Side-chain edits in a nanobody designed against an iron chaperone

The target is an iron chaperone from Bifidobacterium tsurumiense: MTENAVDAKLIEEYIAEQPEERQAILRKVHETIDAAIGQYTATMAYGMPTYRGRRNIIHFASQKHLLGIYPGSQAIVQFAEELKPYKTSKGAIQFPFDKPIPYELIGRIAKWGYGQQS

The starting nanobody, numbered sequentially along its chain, is: QVQLQESGGGLEQAGDSLRLSCAASGLTVSTYLMGWFRQAPGKEREFVAYIFPRSGSTYYTNSVKGRFTISRDNAKNTVYLQMNSLKPEDTAVYYCARLETPVLGGELVPYYYWGQGTQVTVSS

Predicted complex (target, then binder):
Amino acid sequence: MTENAVDAKLIEEYIAEQPEERQAILRKVHETIDAAIGQYTATMAYGMPTYRGRRNIIHFASQKHLLGIYPGSQAIVQFAEELKPYKTSKGAIQFPFDKPIPYELIGRIAKWGYGQQS
Amino acid sequence: QVQLQESGGGLEQAGDSLRLSCAASGLTVSTYLMGWFRQAPGKEREFVAYIFPRSGSTYYTNSVKGRFTISRDNAKNTVYLQMNSLKPEDTAVYYCARLETPVLGGELVPYYYWGQGTQVTVSS
């Protein structure tokens, strides 16, 4: 275990604060992002789990009815075609909990964002 | 209206202890992610400690682990930072903060609710 072990506990504590029915989804979101981006520092930017390389790569947040993914505006432009079924804003994507969560897409977005910083 | 008021700063010698307080109004400290940040002259504000709302779990930046302790008193609606084994490099203005999650549908807003800060000065 390295200094990044603190990062895992930070994200796990965030997830444990969320409603119990959301926690399995949020753990899989974390596992997907963790697998996609290799090295990062975890922190709590804007009150949400943040994966930081040389800069912030991606954040996620659990909201009442939806998962928010915040990969930044460049990622949303890059994945615009695949994001057509979802509501987006300048830097955020909304994934409703009552529909399947597209983990594979989230992973590709995270990996792309990680690659942009190197 | 949210207000955070830090107090307890002062001039200390290296090795001394000091406790900072953050009295909150307009929010309940046990329902938000609360933190302490610090800003030394000419430097950016940096993370010091967080306390999670439901569990009360705590996290610290590496330079203060084992020396600083964040805590809260829910009855007084107050967050504390106990600073032990002070070093000159701990000299900074210390800020209490509520970390704000962005509203969906809007722009990502890099905004925390901040107090006015309290000065801690540590001499050798």
């Amino acid at each position: 275990m390295t200094e990044n072990a603190v990062d895992a506990k930070l994200i796990e504590e965030y997830i444990a604060e969320q409603p119990e029915e959301r926690q399995a989804i949020l753990r899989k979101v974390h596992e997907t992002i963790d697998a996609a981006i290799g090295q990062y520092t975890a922190t709590m930017a804007y009150g949400m789990p943040t994966y930081r390389g040389r800069r912030n790569i991606i954040h996620f947040a659990s909201q009442k009815h939806l998962l928010g993914i915040y990969p930044g505006s460049q990622a949303i432009v890059q994945f615009a075609e695949e994001l057509k079924p979802y509501k987006t804003s300048k830097g955020a994507i909304q994934f409703p909990f009552d529909k399947p969560i597209p983990y594979e897409l989230i992973g590709r977005i995270a990996k792309w964002g990680y690659g942009q910083q190197s | 209206q949210v207000q955070l008021q830090e107090s307890g700063g002062g001039l200390e010698q290296a090795g001394d202890s000091l406790r900072l307080s953050c009295a909150a109004s307009g929010l309940t400290v046990s329902t938000y992610l609360m933190g302490w940040f610090r800003q030394a002259p000419g430097k950016e504000r940096e993370f010091v400690a967080y306390i999670f709302p439901r569990s009360g779990s705590t996290y610290y930046t590496n330079s203060v682990k084992g020396r600083f302790t964040i805590s809260r008193d829910n009855a007084k609606n107050t967050v504390y930072l106990q600073m032990n084994s002070l070093k000159p490099e701990d000299t900074a203005v210390y800020y209490c903060a509520r970390l704000e999650t962005p509203v969906l549908g809007g722009e990502l807003v890099p905004y925390y609710y901040w107090g006015q800060g309290t000065q801690v000065t540590v001499s050798s």

All structures and binding outcomes here are computational predictions, and none has been measured.

The first candidate makes P102T+L104E+Y112D in CDR3. Pro102 rests on the target's Tyr46 and Met48, Leu104 on its Gln63, Leu66 and Tyr70, and Tyr112 on its Tyr46, with a hydrogen bond to that residue's backbone. The candidate roughly matches the starting design in silico, so the start remains the baseline. Thr102 and Glu104 find no lasting partners, but Asp112 keeps both interactions, suggesting that a ring is dispensable there.

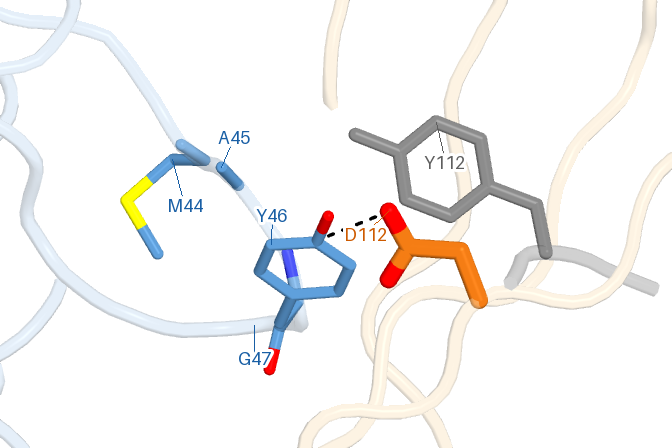
Y112D beside target Ala45, Tyr46 and Gly47, with the old side chain gray, the new one orange and target residues blue. These views use one predicted model apiece and draw its polar contacts as dashes; the discussion ignores those that don't recur across predictions.

S57D replaces a CDR2 serine that hydrogen-bonds to target Glu13. Predicted performance is about level, and the edit is not kept. Asp57 still touches Glu13, but the bond gives way to neighboring negative charges. The contacts do not explain why this is tolerated.

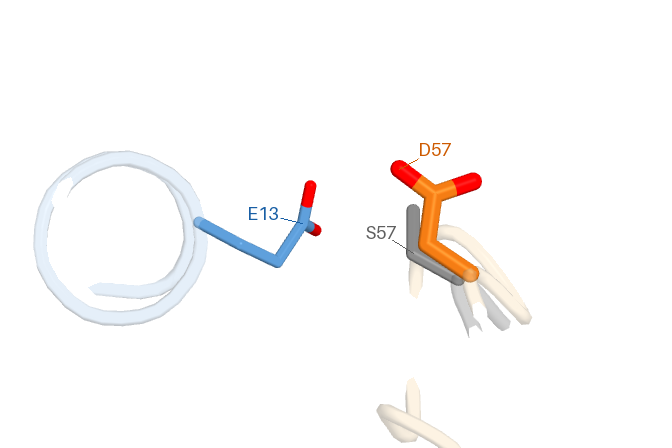
S57D beside target Glu13.

In F52H+G105R+P110K, CDR2's Phe52 starts out nestled among target Leu10, Glu13, Tyr14, Glu17 and Met44. In CDR3, Gly105 grazes target Ser89 and Gln94, and Pro110 meets Tyr46. This candidate underperforms in silico, with no reliable binding geometry. Polar histidine may suit the Phe52 site poorly, though any of the edits could be responsible.

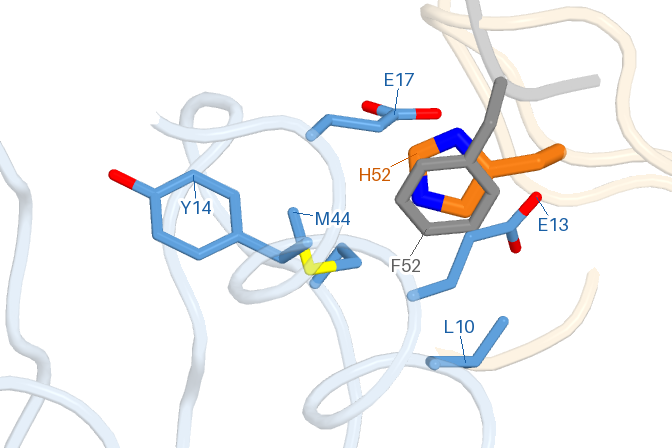
F52H among target Leu10, Glu13, Tyr14, Glu17 and Met44.

R54Y+L104H+E107T alters CDR2's Arg54, hydrogen-bonded to target Ala16 and Glu17, along with Leu104 on the target's Leu66 patch and Glu107 against its Lys90. It underperforms the baseline in silico. Its placement is too uncertain to reveal a cause.

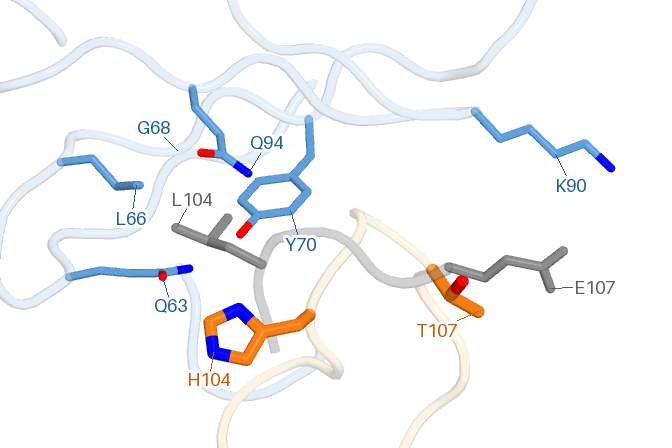
L104H+E107T near target Gln63, Leu66, Tyr70 and Lys90.

Next comes Y50W+P102I+Y111L. CDR2's Tyr50 lies against target Met44 and hydrogen-bonds to its backbone, while Pro102 contacts target Tyr46 and Tyr111 skims it. In silico the combination underperforms and cannot be placed reliably. Losing the Tyr50 hydroxyl is one possible cost.

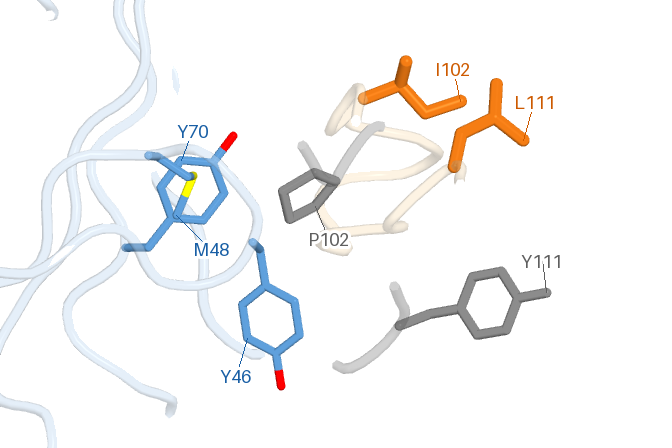
P102I+Y111L near target Tyr46, Met48 and Tyr70.

L33M+S55G+Y112H changes CDR1's Leu33, which touches target Met44, CDR2's Ser55, which hydrogen-bonds to target Glu13 and Glu17, and Tyr112 at target Tyr46. The result underperforms in silico, leaving no dependable complex from which to infer why.

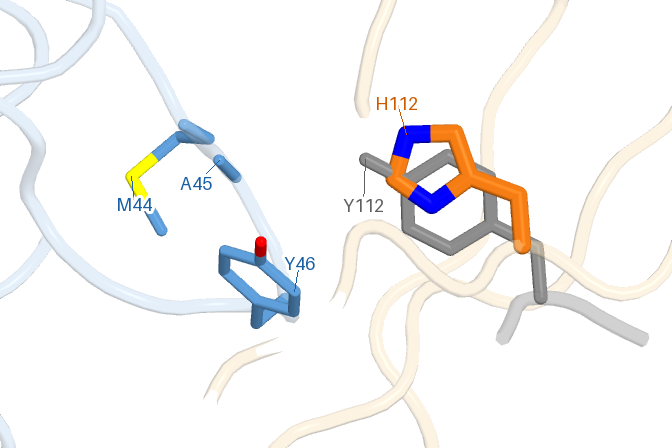
Y112H beside target Met44, Ala45 and Tyr46.

Y50F+S55A+S57T edits the CDR2 hydroxyl side chains that bond to the target's Met44 backbone, Glu13 and Glu17. It underperforms in silico, and its orientation is unresolved. Phenylalanine and alanine lack hydroxyls, so lost hydrogen bonds are a plausible cause.

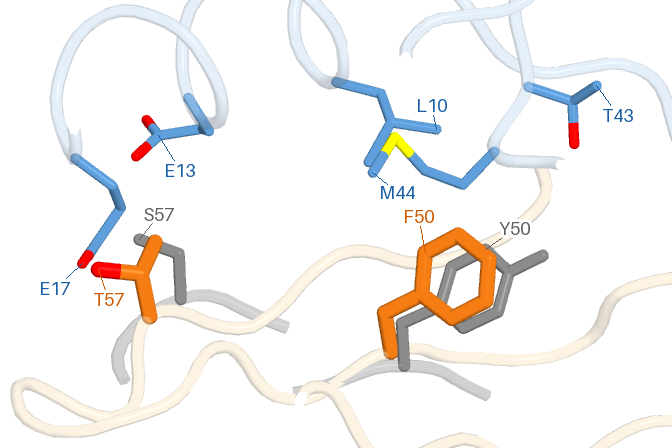
Y50F+S57T near target Leu10, Glu13, Glu17 and Met44.

Within CDR3, L99Y+E107D+Y112W replaces Leu99, lying on target Met44 and Gly47, and the partners of target Lys90 and Tyr46. This candidate underperforms in silico. Larger rings might crowd the target loop, but no trustworthy structure emerges to test that idea.

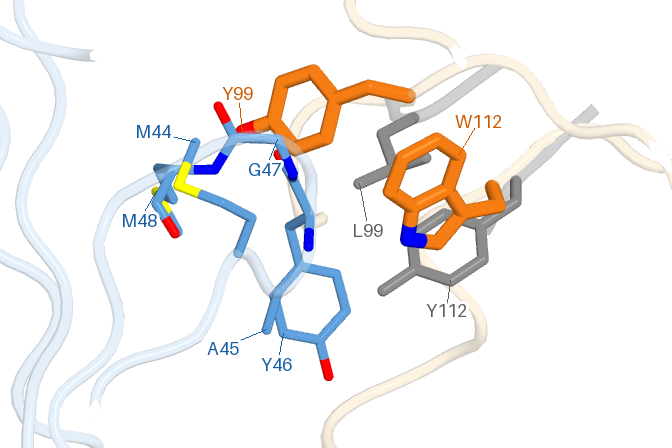
L99Y+Y112W, overlaid on the baseline's pose, beside target Met44 through Met48.

S55Y alone exchanges the serine bonded to target Glu13 and Glu17 for an aromatic residue. It outperforms the start in silico and becomes the baseline. Tyr55 gives up the side-chain hydrogen bonds, keeps its backbone bond to Glu17, and now leans against that glutamate. Covering the glutamate's nonpolar stem seems worth more than the serine's bonds, for which water competes.

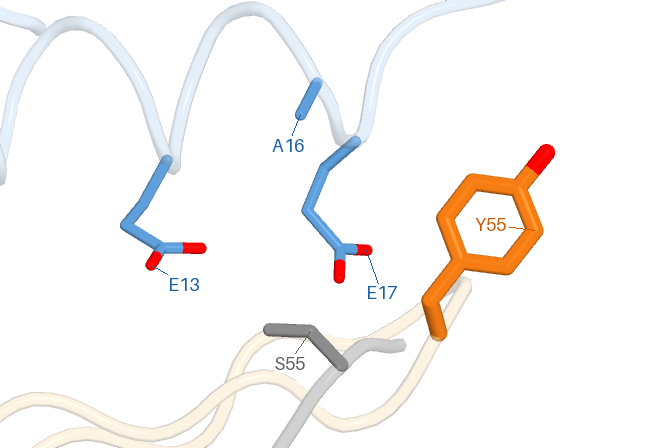
S55Y beside target Glu13, Ala16 and Glu17.

On this background comes Y59F+E100A+Y112D. CDR2's Tyr59 contacts target Asp7 and Leu10, whereas CDR3's Glu100 and Tyr112 only brush the loop around target Tyr46. The candidate outperforms in silico, and all three edits are carried forward. Phe59 sits on target Lys9 and Leu10, Ala100 stays peripheral, and Asp112 touches Tyr46 and bonds to its backbone. A better fit at either site could contribute.

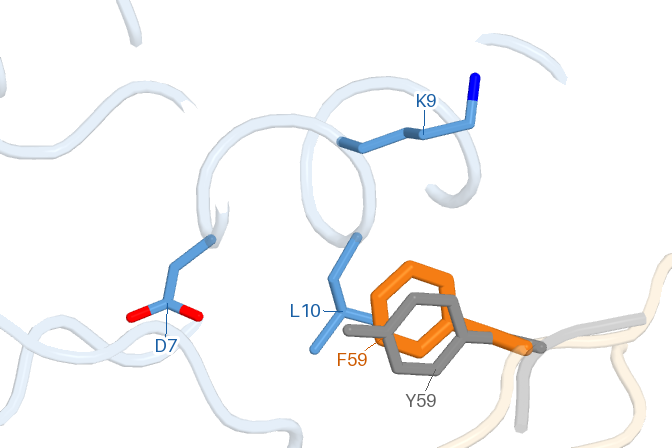
Y59F beside target Asp7, Lys9 and Leu10.

L33Y+P53R+Y55M involves Leu33 on target Met44, Pro53 at the fringe of target Glu17, and Tyr55 against that glutamate. It underperforms in silico by a wide margin. Tyr33 gains a hydrogen bond and Arg53 a salt bridge to Glu17, but Met55 loses the packing there. The nanobody shifts, and its Thr101 and Asp112 lose bonds to the target backbone at Tyr46 and Gly47, probably outweighing the gains.

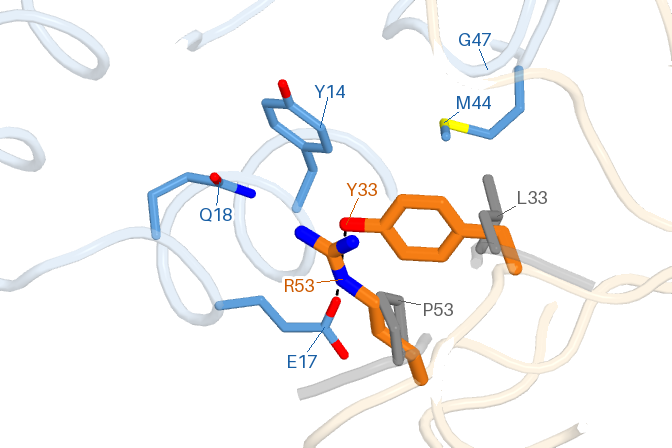
L33Y+P53R near target Tyr14, Glu17 and Met44.

Y50M+F59W+Y111W replaces Tyr50 on target Leu10 and Met44, Phe59 on target Lys9 and Leu10, and Tyr111 at the edge of target Tyr46. In silico it underperforms severely, with no credible docking arrangement. Methionine cannot reproduce Tyr50's hydroxyl bond, and the tryptophans may add unwelcome bulk.

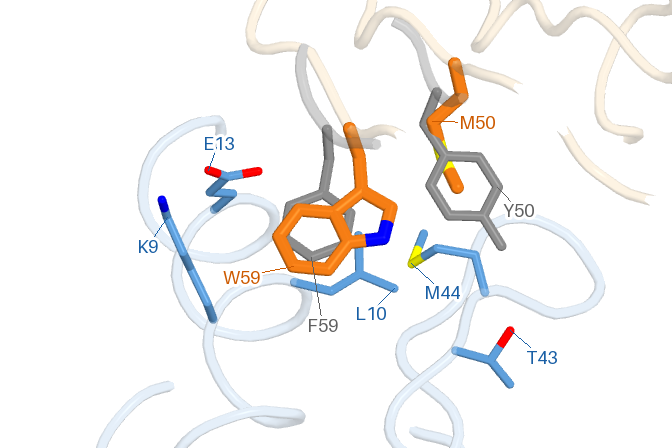
Y50M+F59W near target Lys9, Leu10, Glu13 and Met44.

In S57R+G105Q+G106N, Ser57 is the hydrogen-bond partner of target Glu13, Gly105 has no regular partner, and Gly106 grazes target Ser89 and Gln94. The candidate underperforms in silico, although Arg57 forms a salt bridge with Glu13. Gln105 and Asn106 make only glancing contact, so CDR3 may surrender glycine's flexibility for little return.

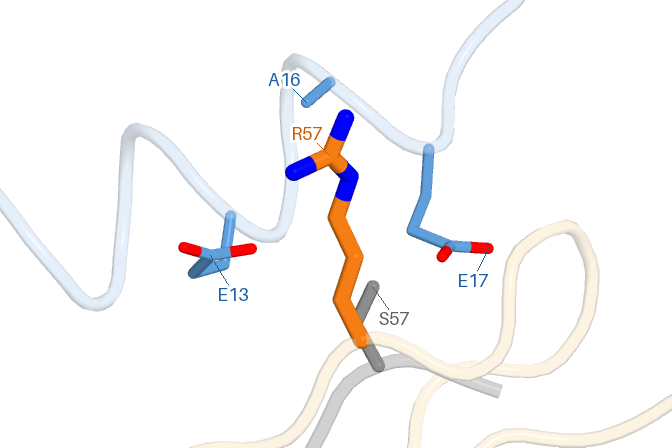
S57R beside target Glu13, Ala16 and Glu17.

A100L enlarges an alanine that just reaches target Tyr46 and Gly47. This single edit underperforms in silico. Leu100 remains marginal, and although other CDR3 contacts appear, binder Asp112 stops resting on Tyr46. The bulk seems to disturb its neighbors without filling a pocket.

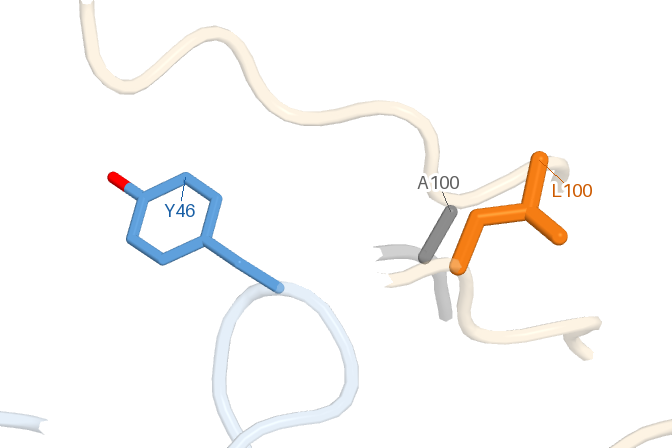
A100L beside target Tyr46.

Y55R+F59Y+L108W changes Tyr55 on target Glu17, Phe59 on target Lys9 and Leu10, and CDR3's Leu108 on target Tyr70. It runs about even with the baseline in silico and is not adopted. Arg55 and Tyr59 preserve the earlier contacts, while Trp108 moves to target Tyr46. Arginine's long chain may stand in for the ring against Glu17.

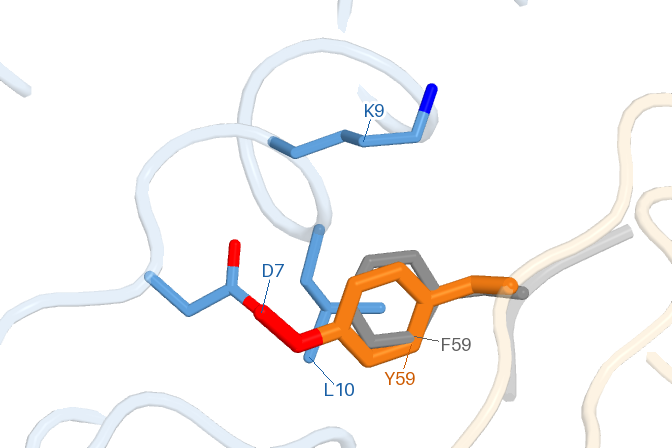
F59Y beside target Asp7, Lys9 and Leu10.

Y50F+S57T+L108K revisits the residues bonded to the target's Met44 backbone and Glu13, plus the leucine on its Tyr70. The combination underperforms in silico. Phe50 keeps its packing without the hydrogen bond, Thr57 hardly reaches Glu13, and Lys108 holds no contact. Any of these losses could matter.

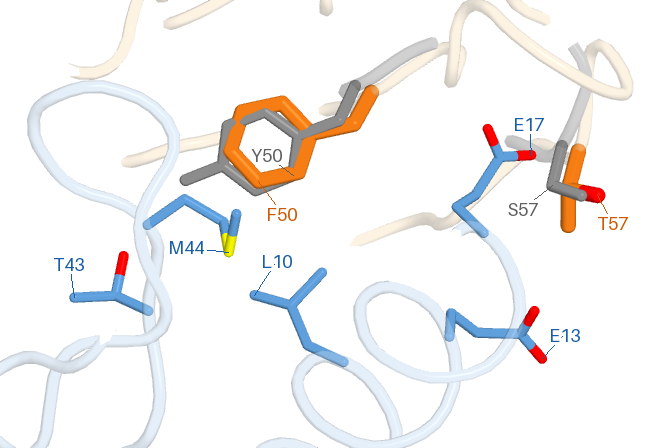
Y50F+S57T beside target Leu10, Glu13 and Met44.

F59Y+A100D+G105N alters Phe59 on target Lys9 and Leu10, Ala100 near target Gly47, and the unengaged Gly105. In silico it underperforms the baseline. Tyr59 bonds to the backbone of target Val6, and Asp100 pairs backbone to backbone with Gly47. However, binder Ser57 and Thr101 lose bonds to target Glu13 and Gly47, respectively, which may make this a poor exchange.

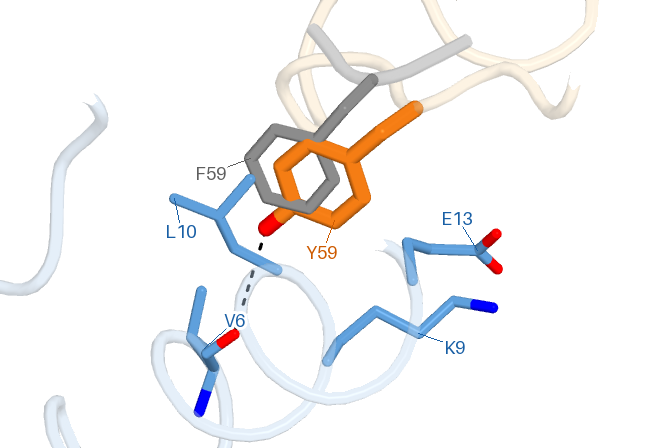
F59Y beside target Val6, Lys9, Leu10 and Glu13.

R54K+G56R+P102T replaces Arg54, which bonds to target Glu17 and touches Pro19, Gly56, which skims that glutamate, and Pro102, now without a stable contact. The candidate outperforms the baseline in silico by a large margin, and its edits are kept. Lys54 retains packing and a backbone bond to Glu17, while Arg56 and Thr102 scarcely meet the target. Binder Pro53, Phe59 and Gly106 gain contacts with target Glu17, Glu13 and Lys87, respectively, though Thr101 and Asp112 each lose a bond. Added positive charge near the acidic helix may help, but the contacts do not clearly explain the gain or single out an edit.

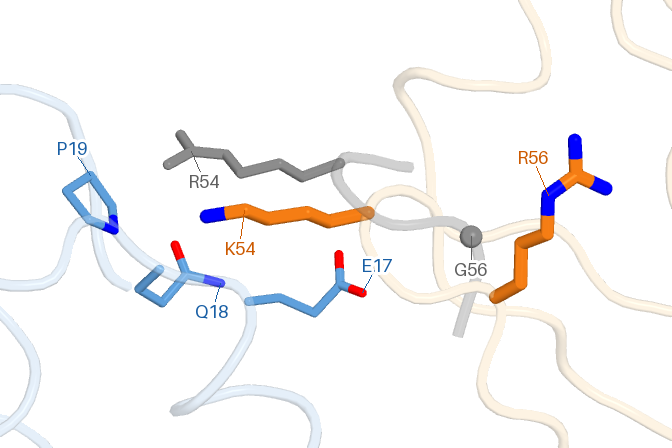
R54K+G56R beside target Glu17, Gln18 and Pro19.

The best design overall carries R54K+Y59F+S55Y+G56R+E100A+P102T+Y112D. It far outperforms the start in silico and has a confidently modelled interface: QVQLQESGGGLEQAGDSLRLSCAASGLTVSTYLMGWFRQAPGKEREFVAYIFPKYRSTFYTNSVKGRFTISRDNAKNTVYLQMNSLKPEDTAVYYCARLATTVLGGELVPYDYWGQGTQVTVSS

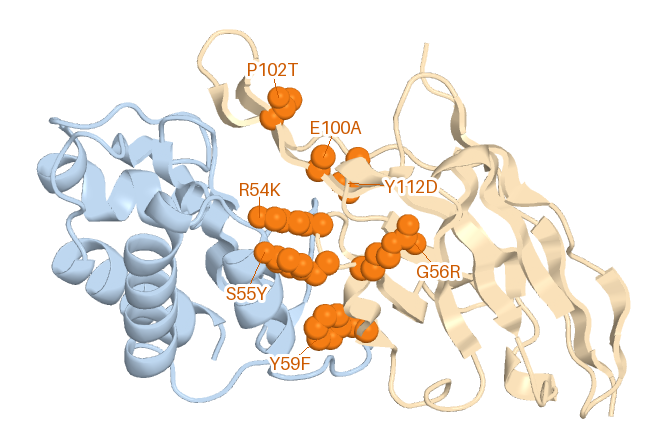
The final complex, with the target pale blue, the binder pale orange and side chains that differ from the start as orange spheres.

The predictions favor an aromatic CDR2 surface over the target's Lys9 to Glu17 helix and neighboring Met44. Binder Phe52 occupies the center, flanked by Leu33 and Phe59, while Tyr50 supplies both a ring and a hydrogen bond. Position 55 does best with a side chain that lies along target Glu17, with tyrosine the only improvement shown by an isolated edit. Small, polar Ser57 suits target Glu13, though aspartate is tolerated, and Lys54 and Arg56 are supported only jointly with Thr102.

In CDR3, the favored model uses hydrogen bonds from Thr101 to target Tyr46 and Gln63, and from the Gly106 backbone to target Lys87 and Gln94. Nonpolar Leu108 and Pro110 cover the area around target Tyr70, and position 100 fares better as alanine than leucine. The predictions discourage replacing Tyr50, Phe52 or the glycines at 105 and 106, although these changes appear only in combinations. They also caution against adding salt bridges or hydrogen bonds at the expense of those already in place.